Fitting a minibinder to a low molecular weight protein-tyrosine-phosphatase

The site on this phosphatase from Methylococcaceae mixes aromatic and aliphatic side chains with charged ones, several of them basic. A binder must cover the greasy groups without stripping water from polar groups that it cannot pair. The design here is a 68-residue minibinder that presents two helices and the loop between them.

Target sequence: MDKRILIVCVGNICRSPMGEALWNHRRMEFEVSTSAVSAGLAATADRSIHPITRHLLLEKGIDVPEQRSRPLELAMLREADLVLVMETWHKAKVQRLAPFLRGRVYTLGHWQGYEIPDPYNASEAMFRSVFQLIDRGVCEWLRKLNGIGSF

Starting binder sequence: QNTEGMSPAGRRRLRQYDARENLIRELRASGGYTEEDVESLAEALFGMTEEEHQERLENDPEVRRARQ

Predicted complex (target, then binder):
């Protein structure tokens, strides 16, 4: 079984689907074999990816994730090798739910010291800014892992 | 580091060893993480303990020469 990156936001419709898509698109150029999936801290199951998120991915020629929204479950955390979240309070919540992951939960913006705001109910310009922040975080994480075969 | 004359496999191993060591160094520099936290992530991502990492380096003269 392949190791797993779990990307988490609140709703699993705007931000974490971007992160999942960008990771799975970018990882090939960094020779990282491990894929990402996503979930939401307070997601309603079985919702479609946000239309603006879908539009931005398609505009960039990036495969849109097929997985529909799902609430974060402990079993997903048990299978994750690394959990990447958007905001510091997300990190604290995941660590409380899964103490066994203490050293394996980080913000996506960890290396450059930023958080990724929720673009829900905001403009397309805000979604584009969020997309750029997520892409930058994904690239920086992949750069740290460059050349790791099965990861 | 001098990678001239290394096999392609040797260059890949050197990058993997460097990536592990760099991750550990950068996590320590971030602050707020115990040594157990740092090792937990490194082991999960690279599939080896620090002890295994040192053993692999000890048995890898091609990489050791490149690092001199």
């Amino acid at each position: 079984m392949d190791k797993r990156i779990l990307i988490v936001c609140v709703g699993n419709i705007c931000r974490s689907p971007m992160g999942e898509a960008l990771w799975n698109h970018r990882r090939m150029e960094f020779e990282v074999s491990t894929s990402a999936v996503s979930a939401g801290l307070a997601a309603t199951a079985d919702r479609s990816i946000h239309p603006i998120t879908r539009h931005l991915l398609l505009e960039k020629g990036i495969d849109v994730p097929e997985q529909r929204s799902r609430p974060l479950e402990l079993a997903m955390l048990r299978e994750a090798d690394l959990v990447l979240v958007m905001e510091t309070w997300h990190k604290a919540k995941v660590q409380r739910l899964a103490p066994f992951l203490r050293g394996r939960v980080y913000t996506l913006g960890h290396w450059q010291g930023y958080e990724i705001p929720d673009p829900y109910n905001a403009s397309e310009a805000m979604f584009r800014s969020v997309f750029q922040l997520i892409d930058r975080g994904v690239c920086e994480w992949l750069r740290k892992l460059n050349g790791i075969g099965s990861f | 580091q001098n990678t001239e004359g290394m096999s392609p496999a040797g260059r890949r191993r050197l990058r993997q060893y460097d990536a592990r060591e760099n991750l550990i160094r950068e996590l320590r520099a971030s602050g707020g993480y115990t040594e157990e936290d740092v090792e937990s992530l490194a082991e999960a991502l690279f599939g080896m303990t620090e002890e295994e990492h040192q053993e692999r380096l000890e048995n890898d003269p091609e990489v050791r020469r490149a690092r001199q």

Every structure and every effect on binding described here comes from computation, not from experiment. Each candidate is made from and compared with the template, meaning the best design so far.

Does Ala19Gln disrupt the binder's association with the target?

Result: Yes, association is predicted to be severely disrupted. Ala19, in the binder's first helix, only grazes the target's Lys144 and Asn146. With glutamine, no reliable complex emerges, perhaps because the position has little room for more than a methyl group.

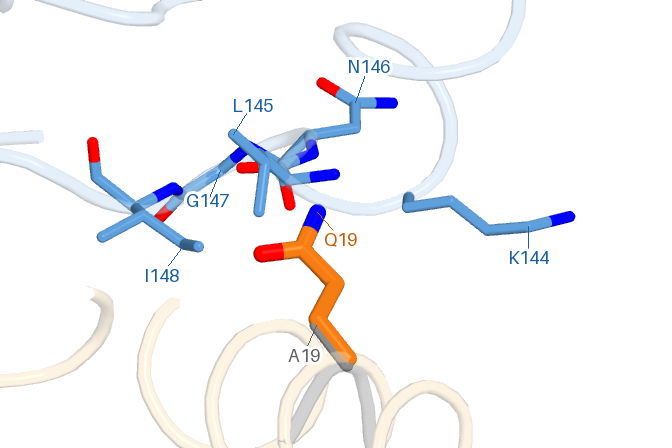
Ala19Gln near the target's Lys144 and Asn146, with the old side chain gray, the new one orange and target residues blue. Only one of the repeated predictions is pictured each time, with dashes for its possible hydrogen bonds; the text follows the consensus of the predictions, so the two can differ.

If Leu23Ser were made, would you expect a stronger or weaker binder?

Result: Much weaker, by prediction. Leu23, also in the first helix, rests against the target's Trp111, whereas the serine candidate finds no dependable placement. A small polar side chain probably leaves too much of the indole ring uncovered.

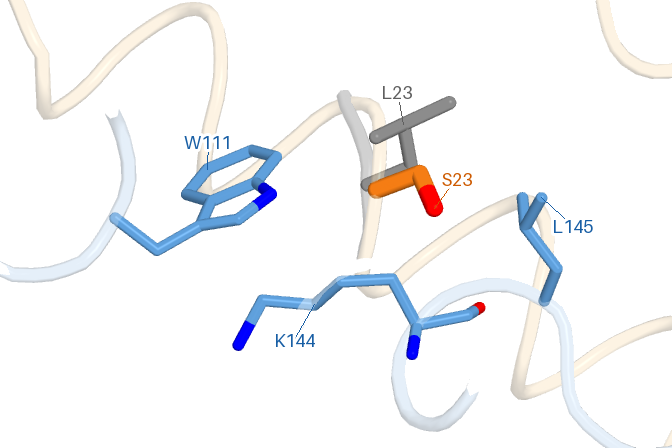
Leu23Ser beside the target's Trp111.

Is the Leu41Glu candidate a gain or a loss for binding, in your view?

Result: Seemingly a large loss in the model. From the second helix, Leu41 lies against the target's Arg104 and Tyr106. Glutamate could in principle pair with the arginine, yet no convincing complex forms. The position appears to need a fitted nonpolar contact.

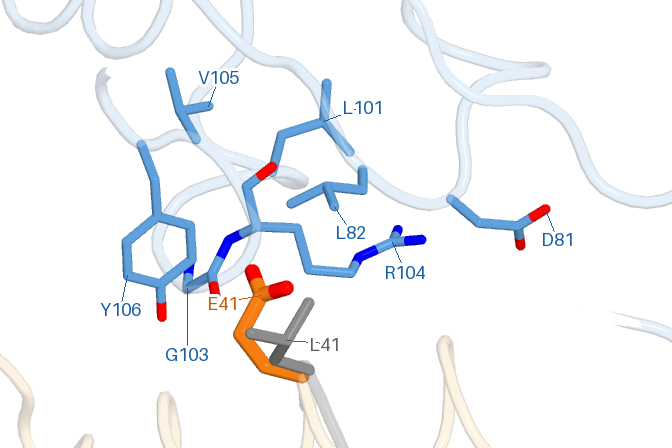
Leu41Glu with the target's Arg104 and Tyr106.

Do Ala19Arg, Ser40Thr and Leu41Ala together disrupt association?

Result: Yes, and the predicted disruption is severe. In the template, Ala19 skims the target's Lys144 and Asn146, second-helix Ser40 brushes Arg104, and Leu41 covers Arg104 and Tyr106. The candidate has no trustworthy bound arrangement. Crowding at 19 and lost packing at 41 are both plausible, but the three changes cannot be separated.

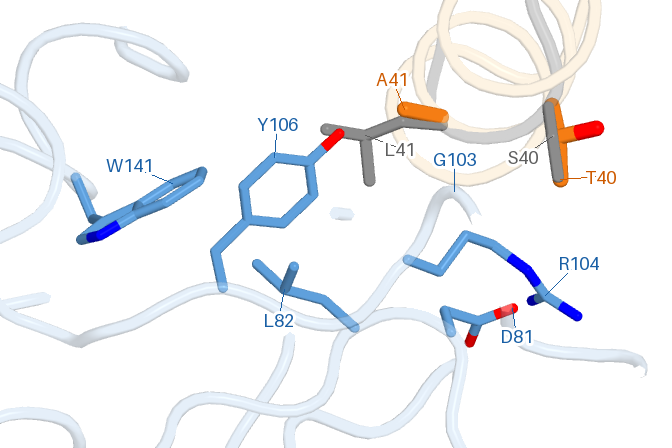
Leu41Ala and Ser40Thr near the target's Arg104 and Tyr106.

Would Leu41Phe give a stronger or weaker binder?

Result: Far weaker, as computed. Phenylalanine keeps the position hydrophobic, yet leucine's packing on the target's Arg104 and Tyr106 gives way to an uncertain placement. Taken with the glutamate and alanine candidates, this suggests that size and shape matter as well as greasiness.

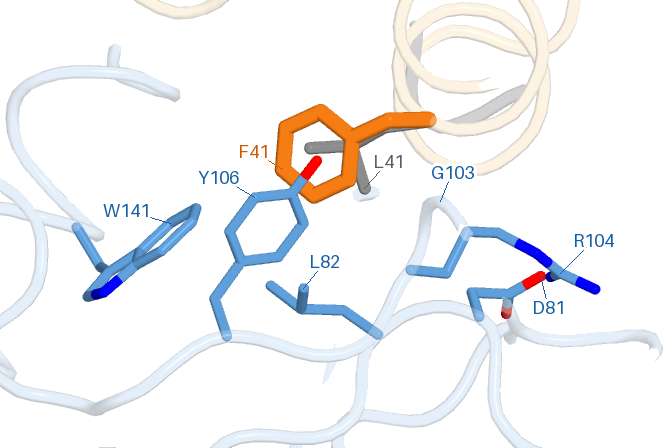
Leu41Phe with the target's Leu82, Arg104 and Tyr106.

Is the combination of Arg12Glu, Leu27Met and Leu45Phe a gain or a loss for binding?

Result: Seemingly a heavy loss, by prediction. In the template's first helix, Arg12 has no lasting target contact and Leu27 sits on the target's Tyr106 and Trp111; in the second, Leu45 meets Phe151. The model cannot settle on a complex for the candidate. Reshaping two packing residues may be responsible, although the charge reversal cannot be excluded.

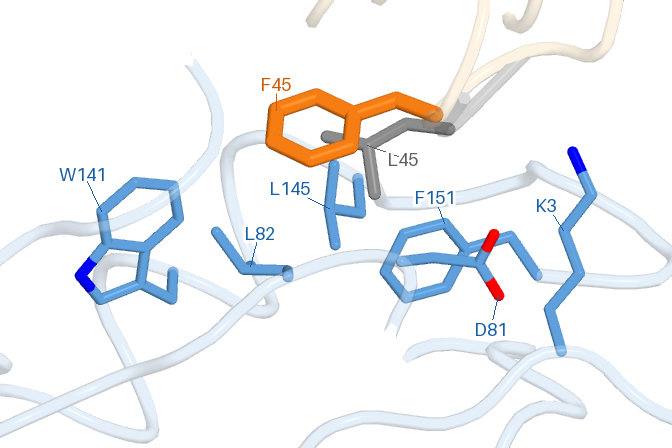
Leu45Phe near the target's Leu145 and Phe151.

Does Phe46Met disrupt association with the target?

Result: Yes, the model predicts major disruption. Phe46, in the second helix, leans on the target's Ile148, and methionine leaves the binding mode unresolved. A flexible chain may be a poor substitute for the broad, rigid ring.

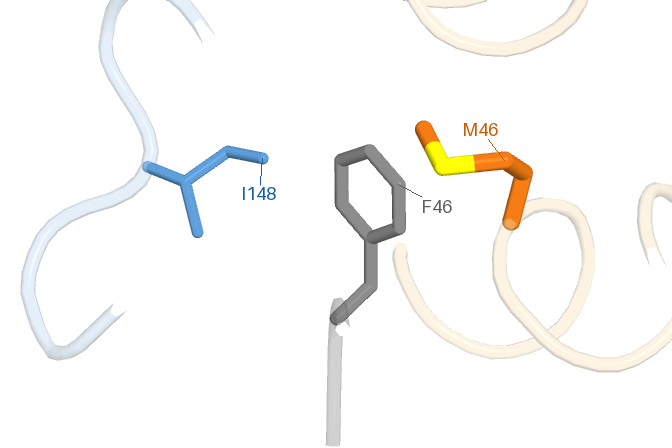
Phe46Met beside the target's Ile148.

If Ala19Phe were made, would you expect a stronger or weaker binder?

Result: Much weaker in the prediction. Alanine's light touch on the target's Lys144 and Asn146 does not grow into aromatic packing, and no credible complex appears. Polar, charged and aromatic replacements here all add bulk, which points to limited space.

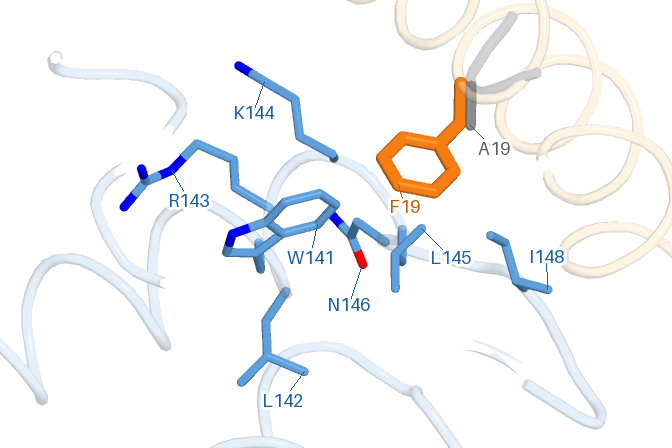
Ala19Phe near the target's Lys144, Leu145 and Asn146.

Is the Ser30Glu candidate a gain or a loss for binding?

Result: Seemingly a gain in the model. Ser30, late in the first helix, hydrogen bonds to the target's His110, and glutamate keeps that bond, its carboxylate perhaps making a better partner for the imidazole. Elsewhere, binder Leu45 gains a backbone hydrogen bond to Lys3. However, the binder loses Glu26's packing on Trp111, Leu27's on Tyr106 and Tyr33's hydrogen bond to Lys91, so contacts alone do not explain the gain. Ser30Glu joins the template.

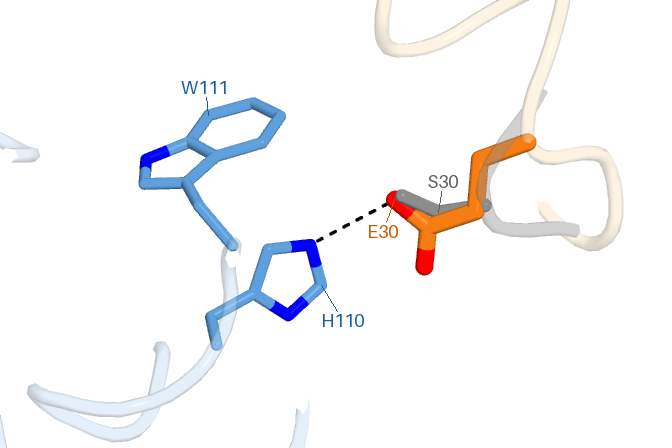
Ser30Glu with the target's His110 and Trp111.

Does Tyr33Met disrupt association with the target?

Result: Yes, predicted association suffers greatly. From the binder's loop, Tyr33 packs against the target's Tyr106 and hydrogen bonds to His110. Methionine has neither ring nor hydroxyl, which may be why the candidate cannot be placed reliably.

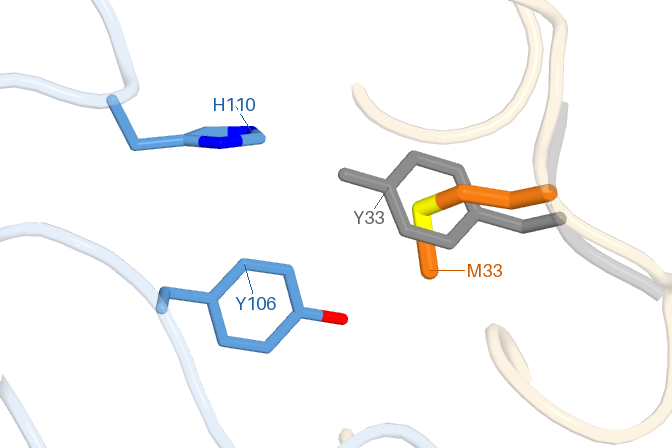
Tyr33Met with the target's Tyr106 and His110.

Would Glu26Asp give a stronger or weaker binder?

Result: Stronger, as computed. In the template, first-helix Glu26 forms a salt bridge with the target's Lys144. Aspartate keeps the bridge and also packs on Trp111. Being one methylene shorter, it may fit more snugly and lose less freedom on binding. The template takes on Glu26Asp.

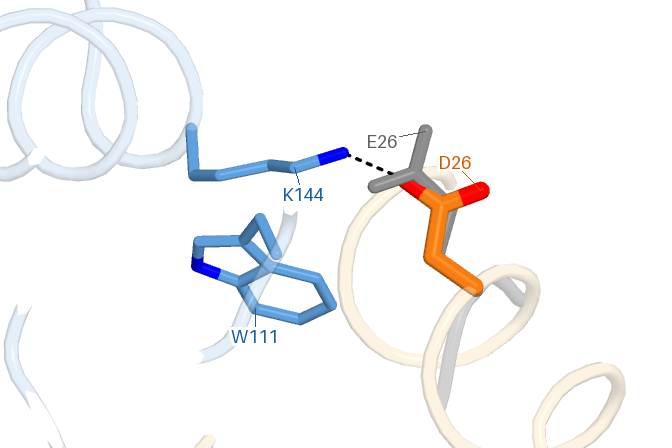
Glu26Asp with the target's Trp111 and Lys144.

Is Gly32Glu a gain or a loss for binding, in your view?

Result: Seemingly a gain, by prediction. Gly32, in the loop, has no persistent target contact, while glutamate reaches the target's Lys91 to form a salt bridge. Neighboring binder Tyr33 adds hydrogen bonds to Gln95 and the Val105 backbone and packs on Gly103, which binder Asp37 ceases to touch. The new charge pair may help seat the whole loop. Gly32Glu is carried forward.

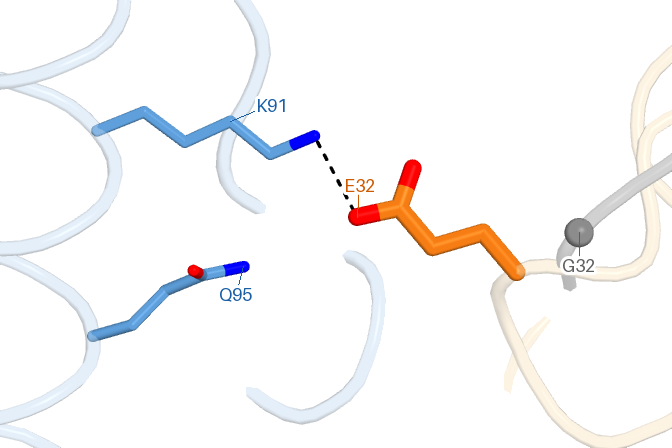
Gly32Glu with the target's Lys91 and Gln95.

Does Ala44Met disrupt association with the target?

Result: Yes, the computed disruption is large. Ala44, in the second helix, nestles against the target's Asp81. Methionine trades that contact for a backbone hydrogen bond to Lys3, and binder Ser40 loses its hydrogen bond to Arg104. The larger side chain may shift the helix.

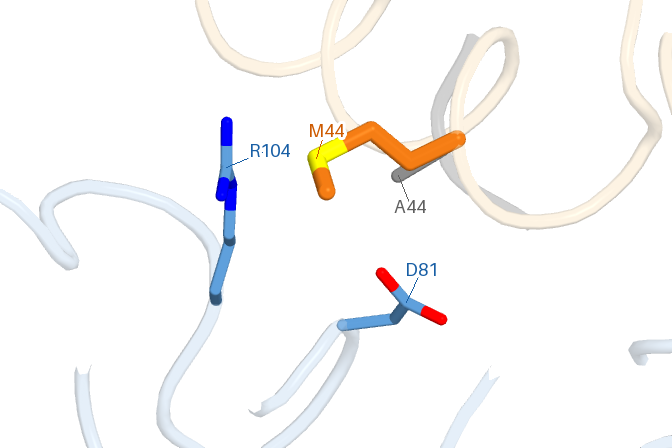
Ala44Met with the target's Asp81 and Arg104.

If Glu30Arg were made, would you expect a stronger or weaker binder?

Result: Far weaker in the model. Glu30 hydrogen bonds to the target's His110, but arginine yields no dependable complex. Serine and glutamate can both accept a hydrogen bond from histidine, whereas guanidinium only donates, a likely source of the mismatch.

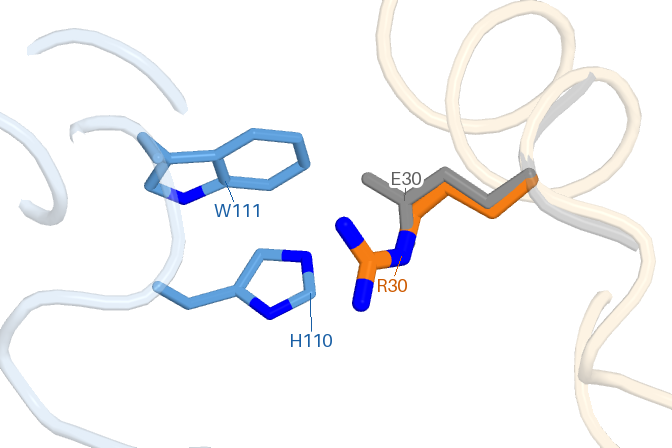
Glu30Arg with the target's His110 and Trp111.

Is the Leu23Pro candidate a gain or a loss for binding?

Result: Seemingly a large loss, as computed. Leucine's contact with the target's Trp111 is replaced by no well-defined arrangement. Like serine, proline probably covers the indole poorly, and its lack of a backbone NH may also distort the first helix.

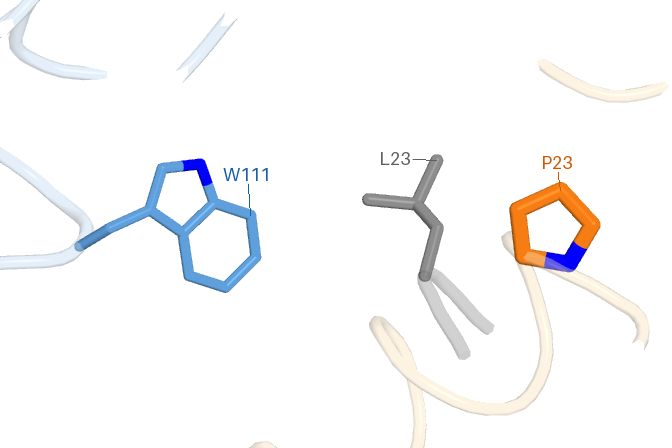
Leu23Pro beside the target's Trp111.

Does Glu30Lys disrupt association with the target?

Result: Yes, severe disruption is predicted. Where glutamate bonds to the target's His110, lysine gives no convincing complex. Two differently shaped cations now fare alike, supporting the inference that this position favors an acceptor and resists positive charge.

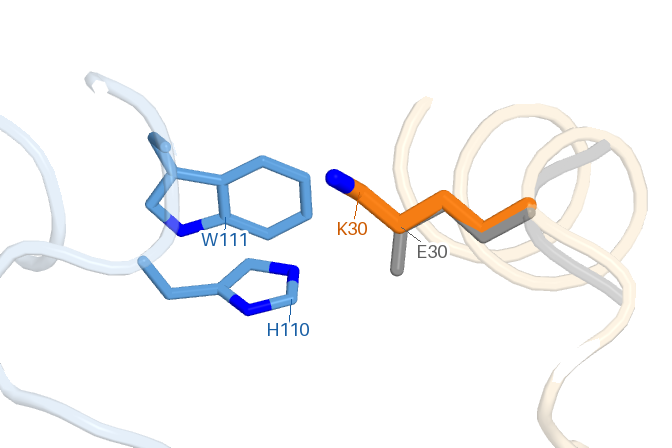
Glu30Lys with the target's His110 and Trp111.

Would Ala44Pro give a stronger or weaker binder?

Result: Much weaker, by prediction. Like methionine, proline gives up packing on the target's Asp81 for a backbone hydrogen bond to Lys3. Binder Asp37 gains contact with Gly103 and Leu41 with Leu82, but Tyr33 loses its hold on Gln95, Gly103 and the Val105 backbone. Both replacements seem to disturb the seating that small, helix-favoring alanine allows.

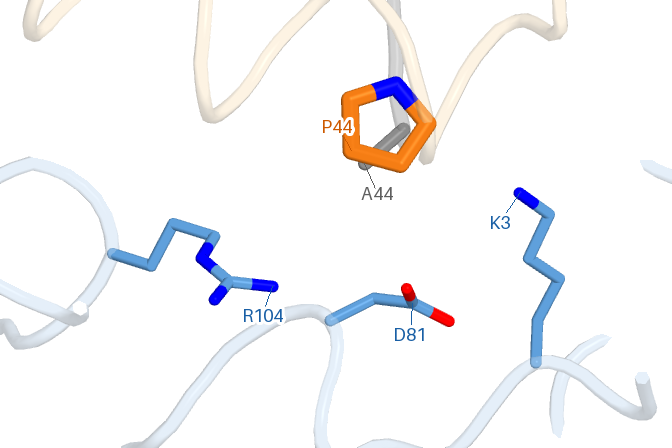
Ala44Pro with the target's Lys3, Asp81 and Arg104.

Is the combination of Gln16Arg, Asp37Glu and Ser40Asp a gain or a loss for binding?

Result: Seemingly a gain in the model. In the first helix, Gln16 only skims the target's Leu145 and Asn146, whereas arginine packs on Gly147 and hydrogen bonds to the backbone of Gly147 and Gly149. Exposed carbonyls are natural partners for guanidinium. In the second helix, Glu37 keeps aspartate's salt bridge with the target's Arg102, though not its packing, and Asp40 replaces serine's hydrogen bonds to Arg104 with a salt bridge. Binder Leu45 also gains contact with Ile148. No single change can be credited, and all three enter the template.

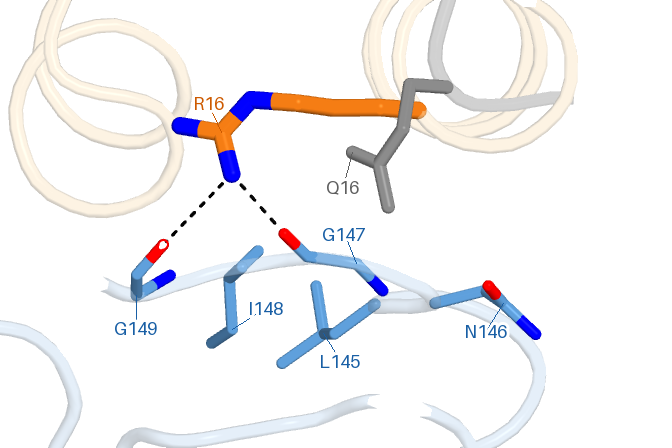
Gln16Arg near the target's Asn146, Gly147 and Gly149.

Do Arg12Met, Asp40Asn and Leu45Met together disrupt association?

Result: Yes, the predicted disruption is large. In the template, Arg12 now rests on the target's Glu31, Asp40 pairs with Arg104, and Leu45 packs against Asp81, Leu145 and Ile148. The candidate has no reliable placement. It removes two charges facing opposite charges and alters a packing residue, and any of these could contribute.

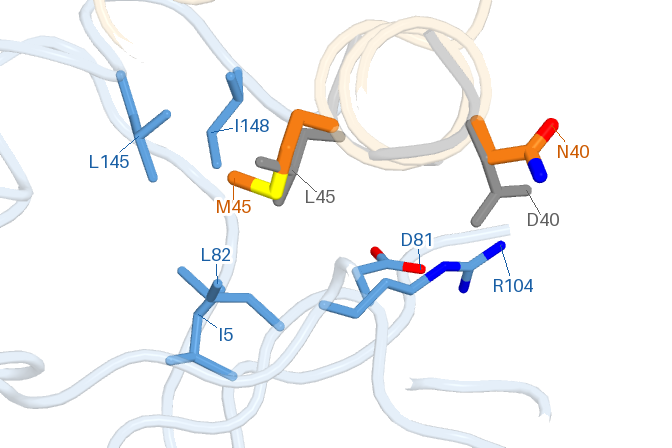
Leu45Met and Asp40Asn near the target's Arg104, Leu145 and Ile148.

The best design overall carries Gln16Arg, Glu26Asp, Ser30Glu, Gly32Glu, Asp37Glu and Ser40Asp. It is predicted to bind far better than the starting design, with a confidently modelled interface.

Final binder sequence: QNTEGMSPAGRRRLRRYDARENLIRDLRAEGEYTEEEVEDLAEALFGMTEEEHQERLENDPEVRRARQ

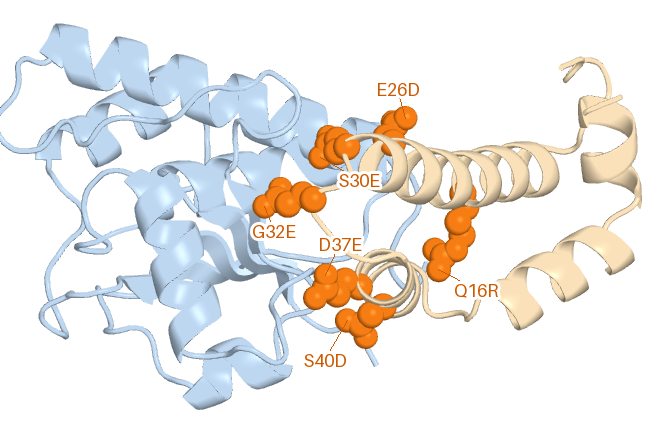
The final complex, with the target pale blue, the binder pale orange and the side chains that differ from the start as orange spheres.

For this target, the predictions favor a closely fitted hydrophobic core. Binder Leu23 and Leu27 cover the target's Trp111, Leu27 and Leu41 meet Tyr106, and Leu45 and Phe46 lie on Leu145 and Ile148. The loop is best served by tyrosine at 33, which packs on Tyr106 while hydrogen bonding to Lys91, Gln95 and the target backbone.

Around that core, they favor acids at binder positions 26, 30, 32, 37 and 40, facing the target's Lys144, His110, Lys91, Arg102 and Arg104 respectively. Positive charge suits the early first helix, where Arg12 and Arg15 meet the target's Glu31 and Arg16 reaches the backbone of Gly147 and Gly149. The evidence for 12, 16, 27, 37, 40 and 45 comes from grouped changes, and for 15 from the modelled structure alone.

The predictions argue against replacing the alanines at 19 and 44 with bulkier residues, putting proline at 23 or 44, or placing a cation at 30. They also disfavor serine at 23, glutamate or phenylalanine at 41, and methionine in place of the aromatic rings at 33 and 46.